Minibinder substitutions against the acetylase RimI

Target, bacterial ribosomal protein S18 acetylase RimI: MPNEILIRLAEMRDALAITEFNRAMALETEQKKLIPEVISKGVNKLLNNPDLGFYVVAERDNEVIGSLMVTAEWSDWRNGLFWWIQSVYIKPDERRKGIYTKLYHFIRESANNNPSICGFRLYVEKTNILARNTYEALGMMETNYRIYEELKSDTRFYMDAI

Starting minibinder, 93 residues: DDDDVDDDDGGLSKDEVKEAVKEFMKELRELGADIDDGDDDDSDAYKRLNRLEKQFKRLKAAGDSFGDQSIQQLIIRLEMYFNQVAYKMRRSE

The target site includes hydrophobic strand residues (Leu9, Phe54, Trp74, Trp83), a loop containing Pro50 and Asp51, and the charged Glu11 and Arg13. The binder meets it mainly through helix 3, where substitutions lie unless noted. All structures and binding outcomes here are computational predictions, not measurements. Each mutant is compared with the parent sequence, the best design up to that point.

Y81W/Q84N changes two residues that lie against the target's Leu9. Tyr81 also hydrogen-bonds to the target's Ala10 backbone, and Gln84 to its Leu9 backbone and Glu11. In short, binding is likely worse. No reliable bound arrangement emerges, so the cause is unclear.

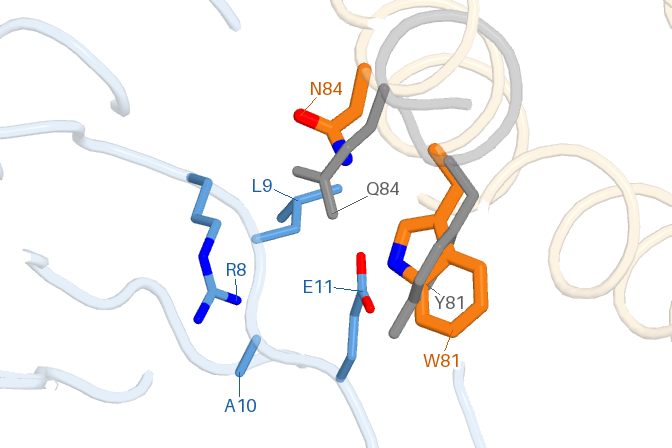
Y81W/Q84N near target Leu9, Ala10 and Glu11, with old side chains gray, new ones orange and target residues blue. Throughout, dashed lines are the polar contacts of just the one model drawn; only those that persist from model to model count as bonds in the text.

I76M/K88L replaces Ile76, which rests on the target's Trp83, Asn114 and Ile117, and Lys88, which forms a salt bridge with its Glu11. Against the parent sequence, this mutant likely loses on binding. Its placement is also uncertain, though leucine cannot supply that salt bridge.

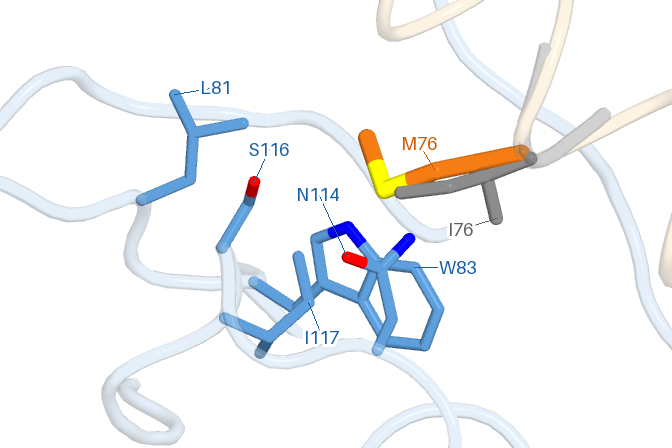
I76M near target Trp83, Asn114 and Ile117.

L74M/R77V alters Leu74, which touches the target's Pro50 and Asp51, and Arg77, which contacts its Pro50, Gly53 and Phe54 and hydrogen-bonds to the Pro50 backbone. The predicted verdict is a large improvement, and this becomes the parent sequence. Met74 keeps leucine's contacts, while Val77 sits on Pro50 and Phe54. In binder helix 1, Lys22 gains a hydrogen bond to target Asn49, and Arg29 reaches target Met12. A compact nonpolar residue may suit this patch better than a long charged one, although neither substitution is tested alone.

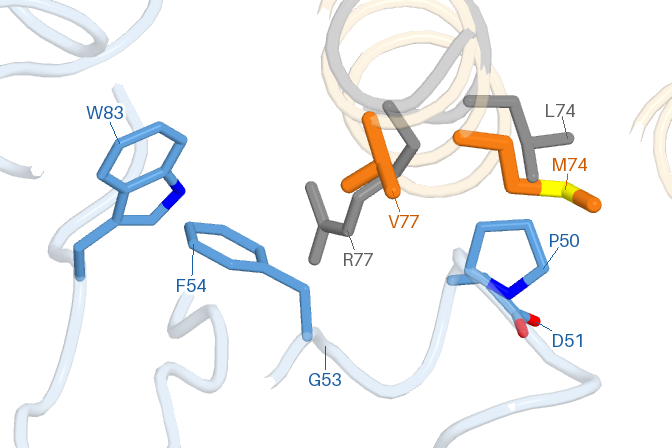
L74M/R77V near target Pro50, Asp51 and Phe54.

Q73E/M80I changes Gln73, now touching the target's Asp51 and Ala72 and hydrogen-bonded to its Trp83, and Met80, which lies across its Leu9, Phe54 and Ser110. The upshot is likely much worse binding. Glu73 retains only Ala72, Ile80 loses Phe54, and the binder's Tyr81 loses its backbone hydrogen bond. A carboxylate near Asp51 may be repelled, and isoleucine may lack methionine's reach.

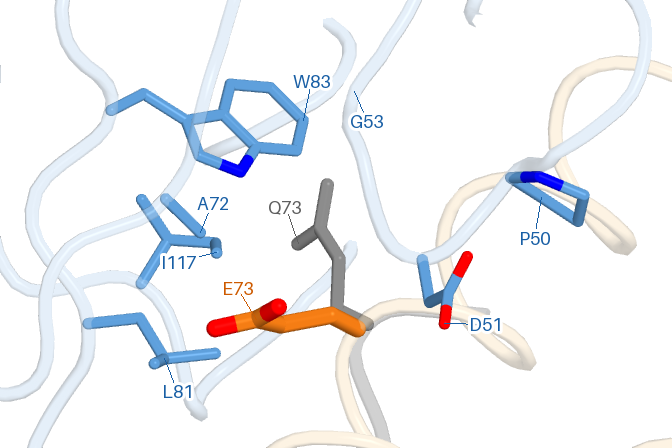
Q73E near target Asp51, Ala72 and Trp83.

Q73M/M80K changes the same two residues. The parent sequence is predicted to bind better than this mutant. Met73 adds contact with target Phe54 but cannot keep the Trp83 hydrogen bond. Lys80 loses Phe54 and brings a charge beside Leu9, plausibly a poor match for greasy surface.

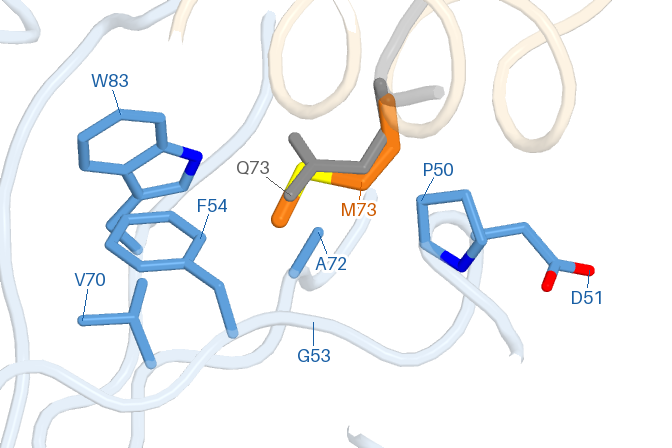
Q73M near target Asp51, Phe54, Ala72 and Trp83.

Q73L/Q84A replaces the glutamines that hydrogen-bond to the target's Trp83 and to its Leu9 backbone and Glu11. The computed verdict is impaired binding. Leu73 touches only Ala72 and Ala84 just grazes Leu9, so lost polar bonds and lost packing could both contribute.

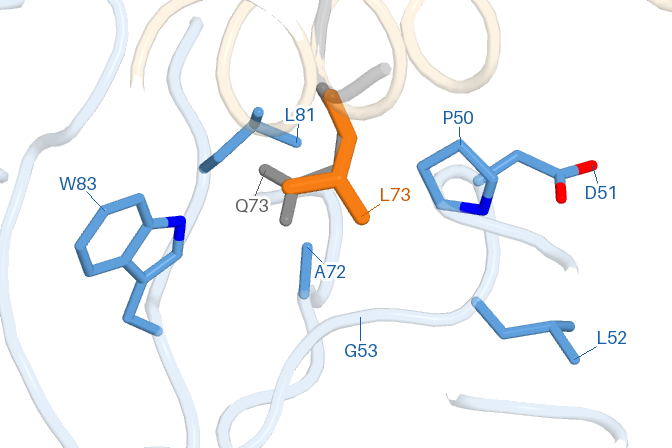
Q73L near target Asp51, Ala72 and Trp83.

S70A/Q72M changes residues that only brush the target, at Asp51 and Ser116 respectively. In brief, binding is likely unchanged. Ala70 stays marginal, and Met72 settles against target Leu81 and Ser116 without evident benefit. The parent sequence stays.

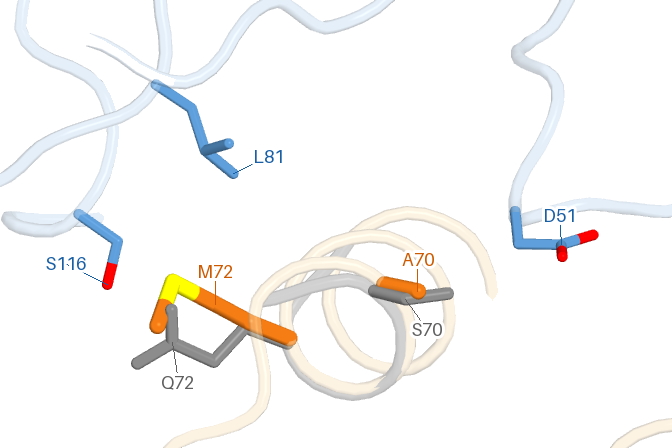
S70A/Q72M near target Asp51, Leu81 and Ser116.

Q72K/Q84T again alters the peripheral Gln72, along with Gln84 and its bonds to target Leu9 and Glu11. Against the parent sequence, it likely loses on binding. Lys72 remains peripheral, while Thr84 scarcely reaches Leu9 and makes neither bond, which suggests position 84 is responsible.

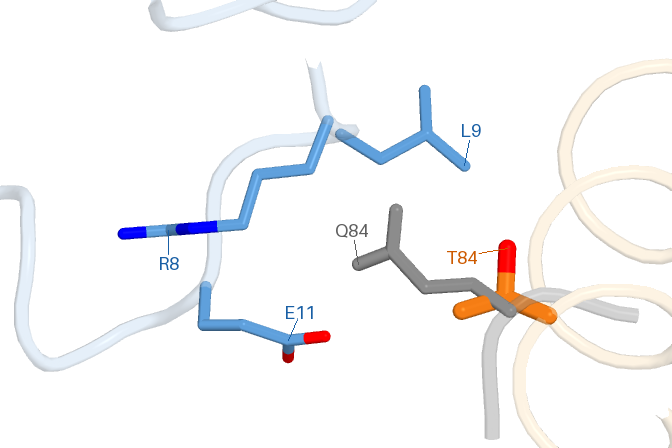
Q84T near target Arg8, Leu9 and Glu11.

Q73F/K88H replaces the binder's partners for target Trp83 and Glu11. The predicted verdict is no change, and neither substitution is kept. Phe73 spreads over the target's Asp51, Gly53, Phe54, Thr71, Ala72 and Trp83, while His88 makes no lasting contact. Broader packing may offset the missing hydrogen bond and salt bridge.

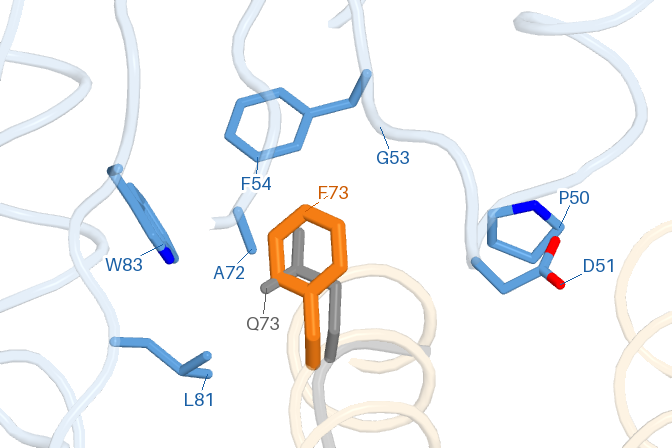
Q73F near target Asp51, Phe54, Ala72 and Trp83.

Q69R/Q84M changes Gln69, which rests on target Trp74, and Gln84 beside target Leu9. The short version is likely worse binding. Arg69 still meets Trp74, but Met84 only leans on target Glu11. Methionine has roughly glutamine's length without its amide, suggesting that length alone is insufficient.

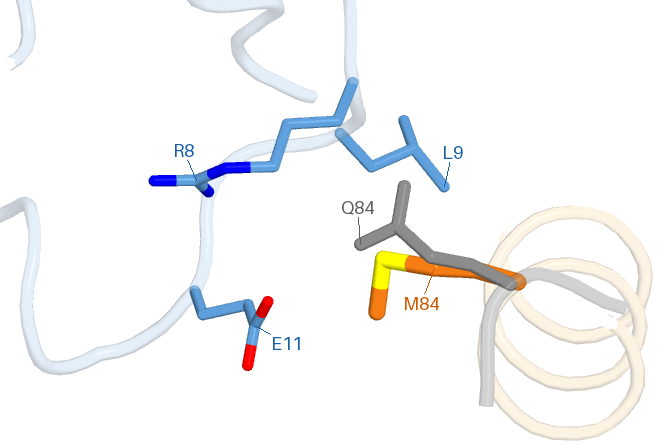
Q84M near target Arg8, Leu9 and Glu11.

R29K/Q84R pairs another replacement of Gln84 with one of helix 1's Arg29, which touches target Met12 and hydrogen-bonds to the Leu47 backbone. This mutant likely trails the parent sequence on binding. Lys29 keeps Met12 but bonds to target Asn48 instead. Arg84 gains a salt bridge with target Glu11, yet leaves Leu9 and approaches the target's Arg8 and Arg13, where repulsion may outweigh the gain.

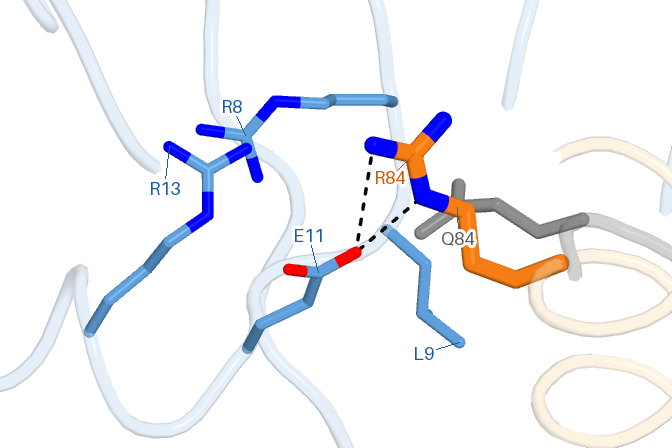
Q84R near target Arg8, Glu11 and Arg13.

F24S/Q69P changes Phe24 in helix 1, which has no stable target contact, and Gln69 on target Trp74. The computed verdict is improved binding, making this the parent sequence. Ser24 stays off the target and Pro69 still rests on Trp74, so these contacts do not explain the gain. Proline may stiffen the start of helix 3 or fit the indole ring well, but its effect is not separated from that of F24S.

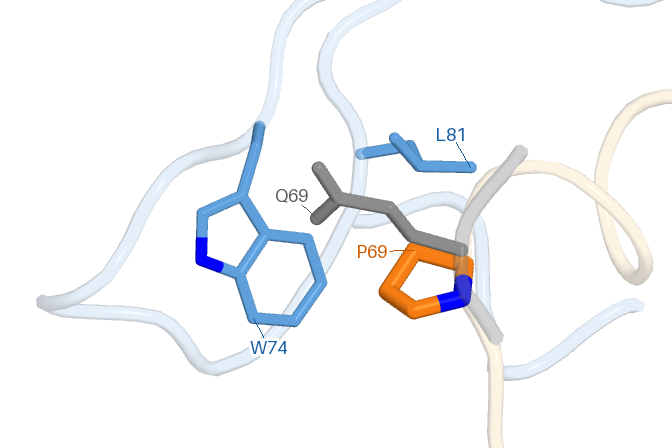
Q69P near target Trp74 and Leu81.

S13T/M25H alters Ser13, a loop residue with no persistent target contact, and Met25 in helix 1, which touches target Pro50. In short, binding is likely the same, and the parent sequence stands. Thr13 stays clear and His25 adds target Asn48. However, the binder's Gln72 loses a hydrogen bond to target Ser116 present in the parent sequence, and its Gln73 leaves Asp51, so gains and losses may cancel.

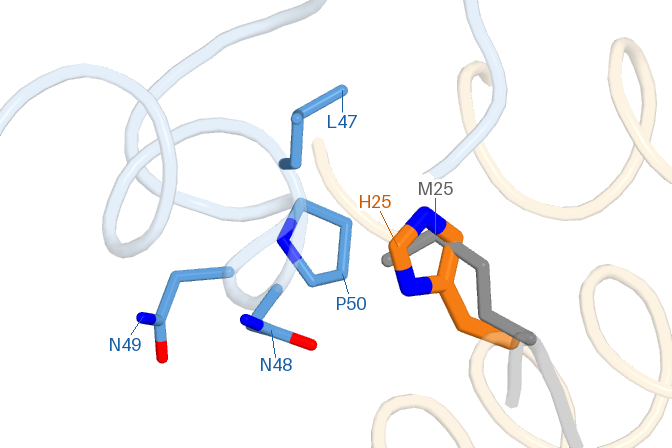
M25H near target Asn48 and Pro50.

I76L/Y81D replaces Ile76, on the target's Trp83, Asn114 and Ile117, and Tyr81, on its Leu9 and Ala10. Against the parent sequence, it likely loses on binding. Leu76 no longer reaches Ile117, and Asp81 keeps Leu9 without the Ala10 bond. A charge against hydrophobic Leu9 may be costly, as may the altered branching at 76.

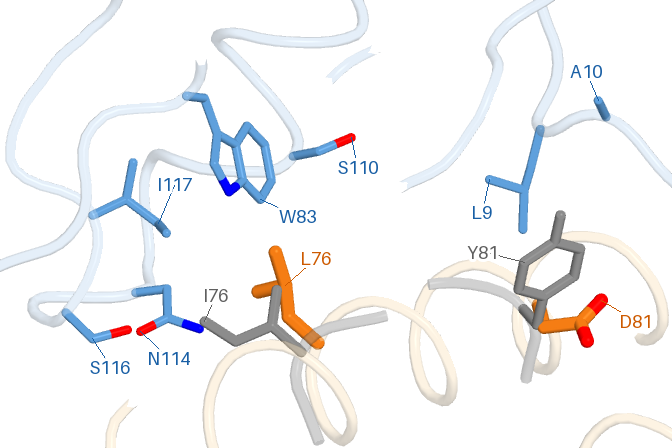
I76L/Y81D near target Leu9, Ala10, Trp83 and Ile117.

M25H/E79Q revisits Met25 on target Pro50 and neutralizes Glu79, which only skims target Asn114. The predicted verdict is no change, so neither is adopted. His25 again adds Asn48, with the same losses elsewhere, and Gln79 remains marginal. Both positions seem tolerant of these substitutions.

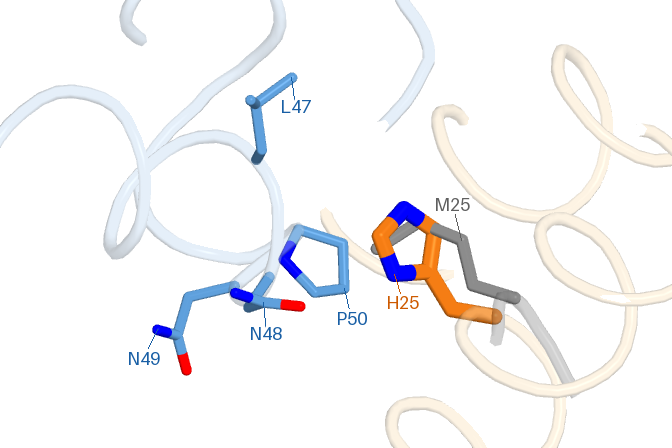
M25H near target Leu47, Asn48 and Pro50.

Q72N/Y81I changes Gln72, hydrogen-bonded to target Ser116, and Tyr81, against target Leu9 and Ala10. The upshot is likely unchanged binding, leaving the parent sequence in place. Asn72 keeps its bond. Ile81 retains Leu9 but not the Ala10 bond, and the binder's Asp36 loses its salt bridge with target Arg13. Nonpolar cover of Leu9 may matter more than either lost interaction.

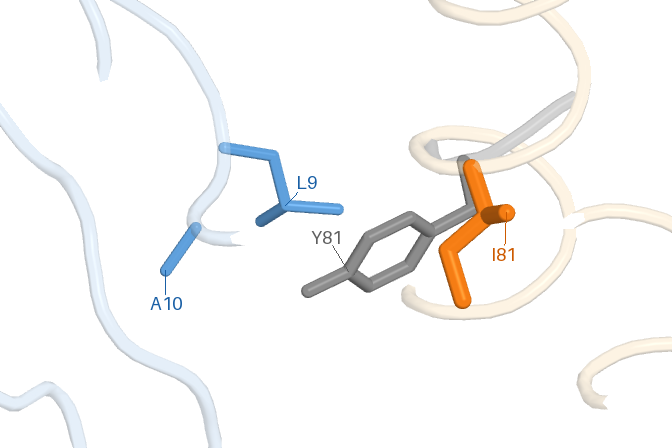
Y81I near target Leu9 and Ala10.

Q73V/V77A shortens Gln73, the partner of target Trp83, and Val77, which covers target Pro50 and Phe54. This mutant likely loses to the parent sequence on binding by a wide margin. Val73 touches the target's Asp51, Ala72 and Leu81 without bonding to Trp83, and Ala77 hardly reaches Pro50. Binder Lys22 and Gln72 also lose their hydrogen bonds. The smaller pair probably leaves the center of the interface underfilled.

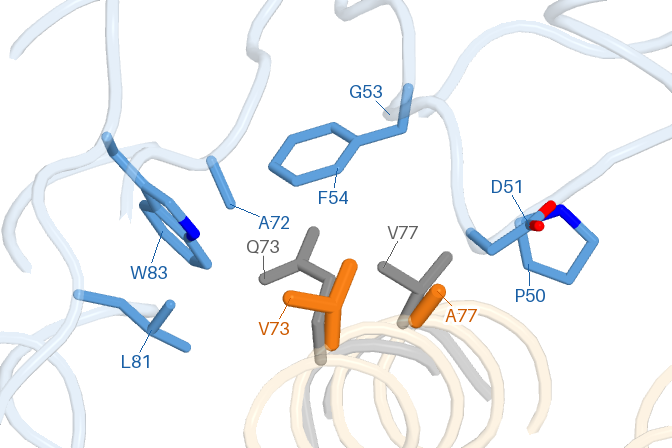
Q73V/V77A near target Pro50, Asp51, Phe54 and Trp83.

The best design carries F24S/Q69P/L74M/R77V. It has a confidently modelled interface and is predicted to bind far better than the starting binder.

Final sequence: DDDDVDDDDGGLSKDEVKEAVKESMKELRELGADIDDGDDDDSDAYKRLNRLEKQFKRLKAAGDSFGDPSIQQMIIVLEMYFNQVAYKMRRSE

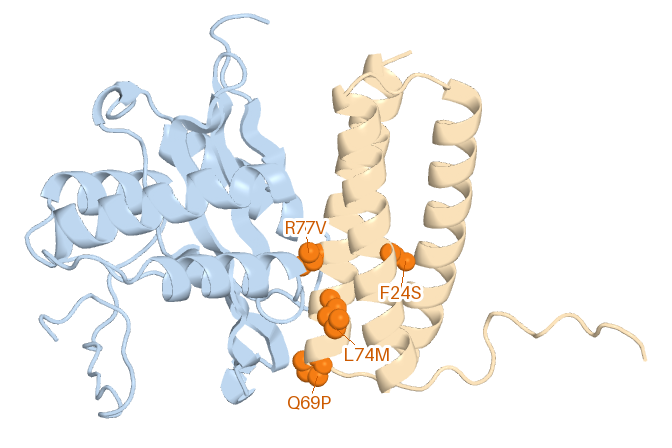
The final complex, with the target pale blue, the binder pale orange and side chains that differ from the start as orange spheres.

Because substitutions come in pairs, preferences at single positions are inferences. The predictions favor a nonpolar face on binder helix 3: Met74 and Val77 over the target's Pro50, Ile76 against its Trp83 and Ile117, Met80 spanning its Leu9 and Phe54, and Pro69 on its Trp74. Binder position 81 takes tyrosine or isoleucine against Leu9. Helix 1 adds support through Lys22, Met25 and Arg29.

The predictions also favor two binder glutamines. Gln84 hydrogen-bonds to the target's Leu9 backbone, and every mutant replacing it fares worse. Gln73 bonds to the target's Trp83, and only the mutant with broadly packing phenylalanine there holds level. Binder positions 70, 72 and 79 appear more forgiving. The changes to avoid, on these predictions, are charges at 73, 80 or 81, smaller side chains at 73 and 77 together, and replacement of Ile76, Met80 or Gln84.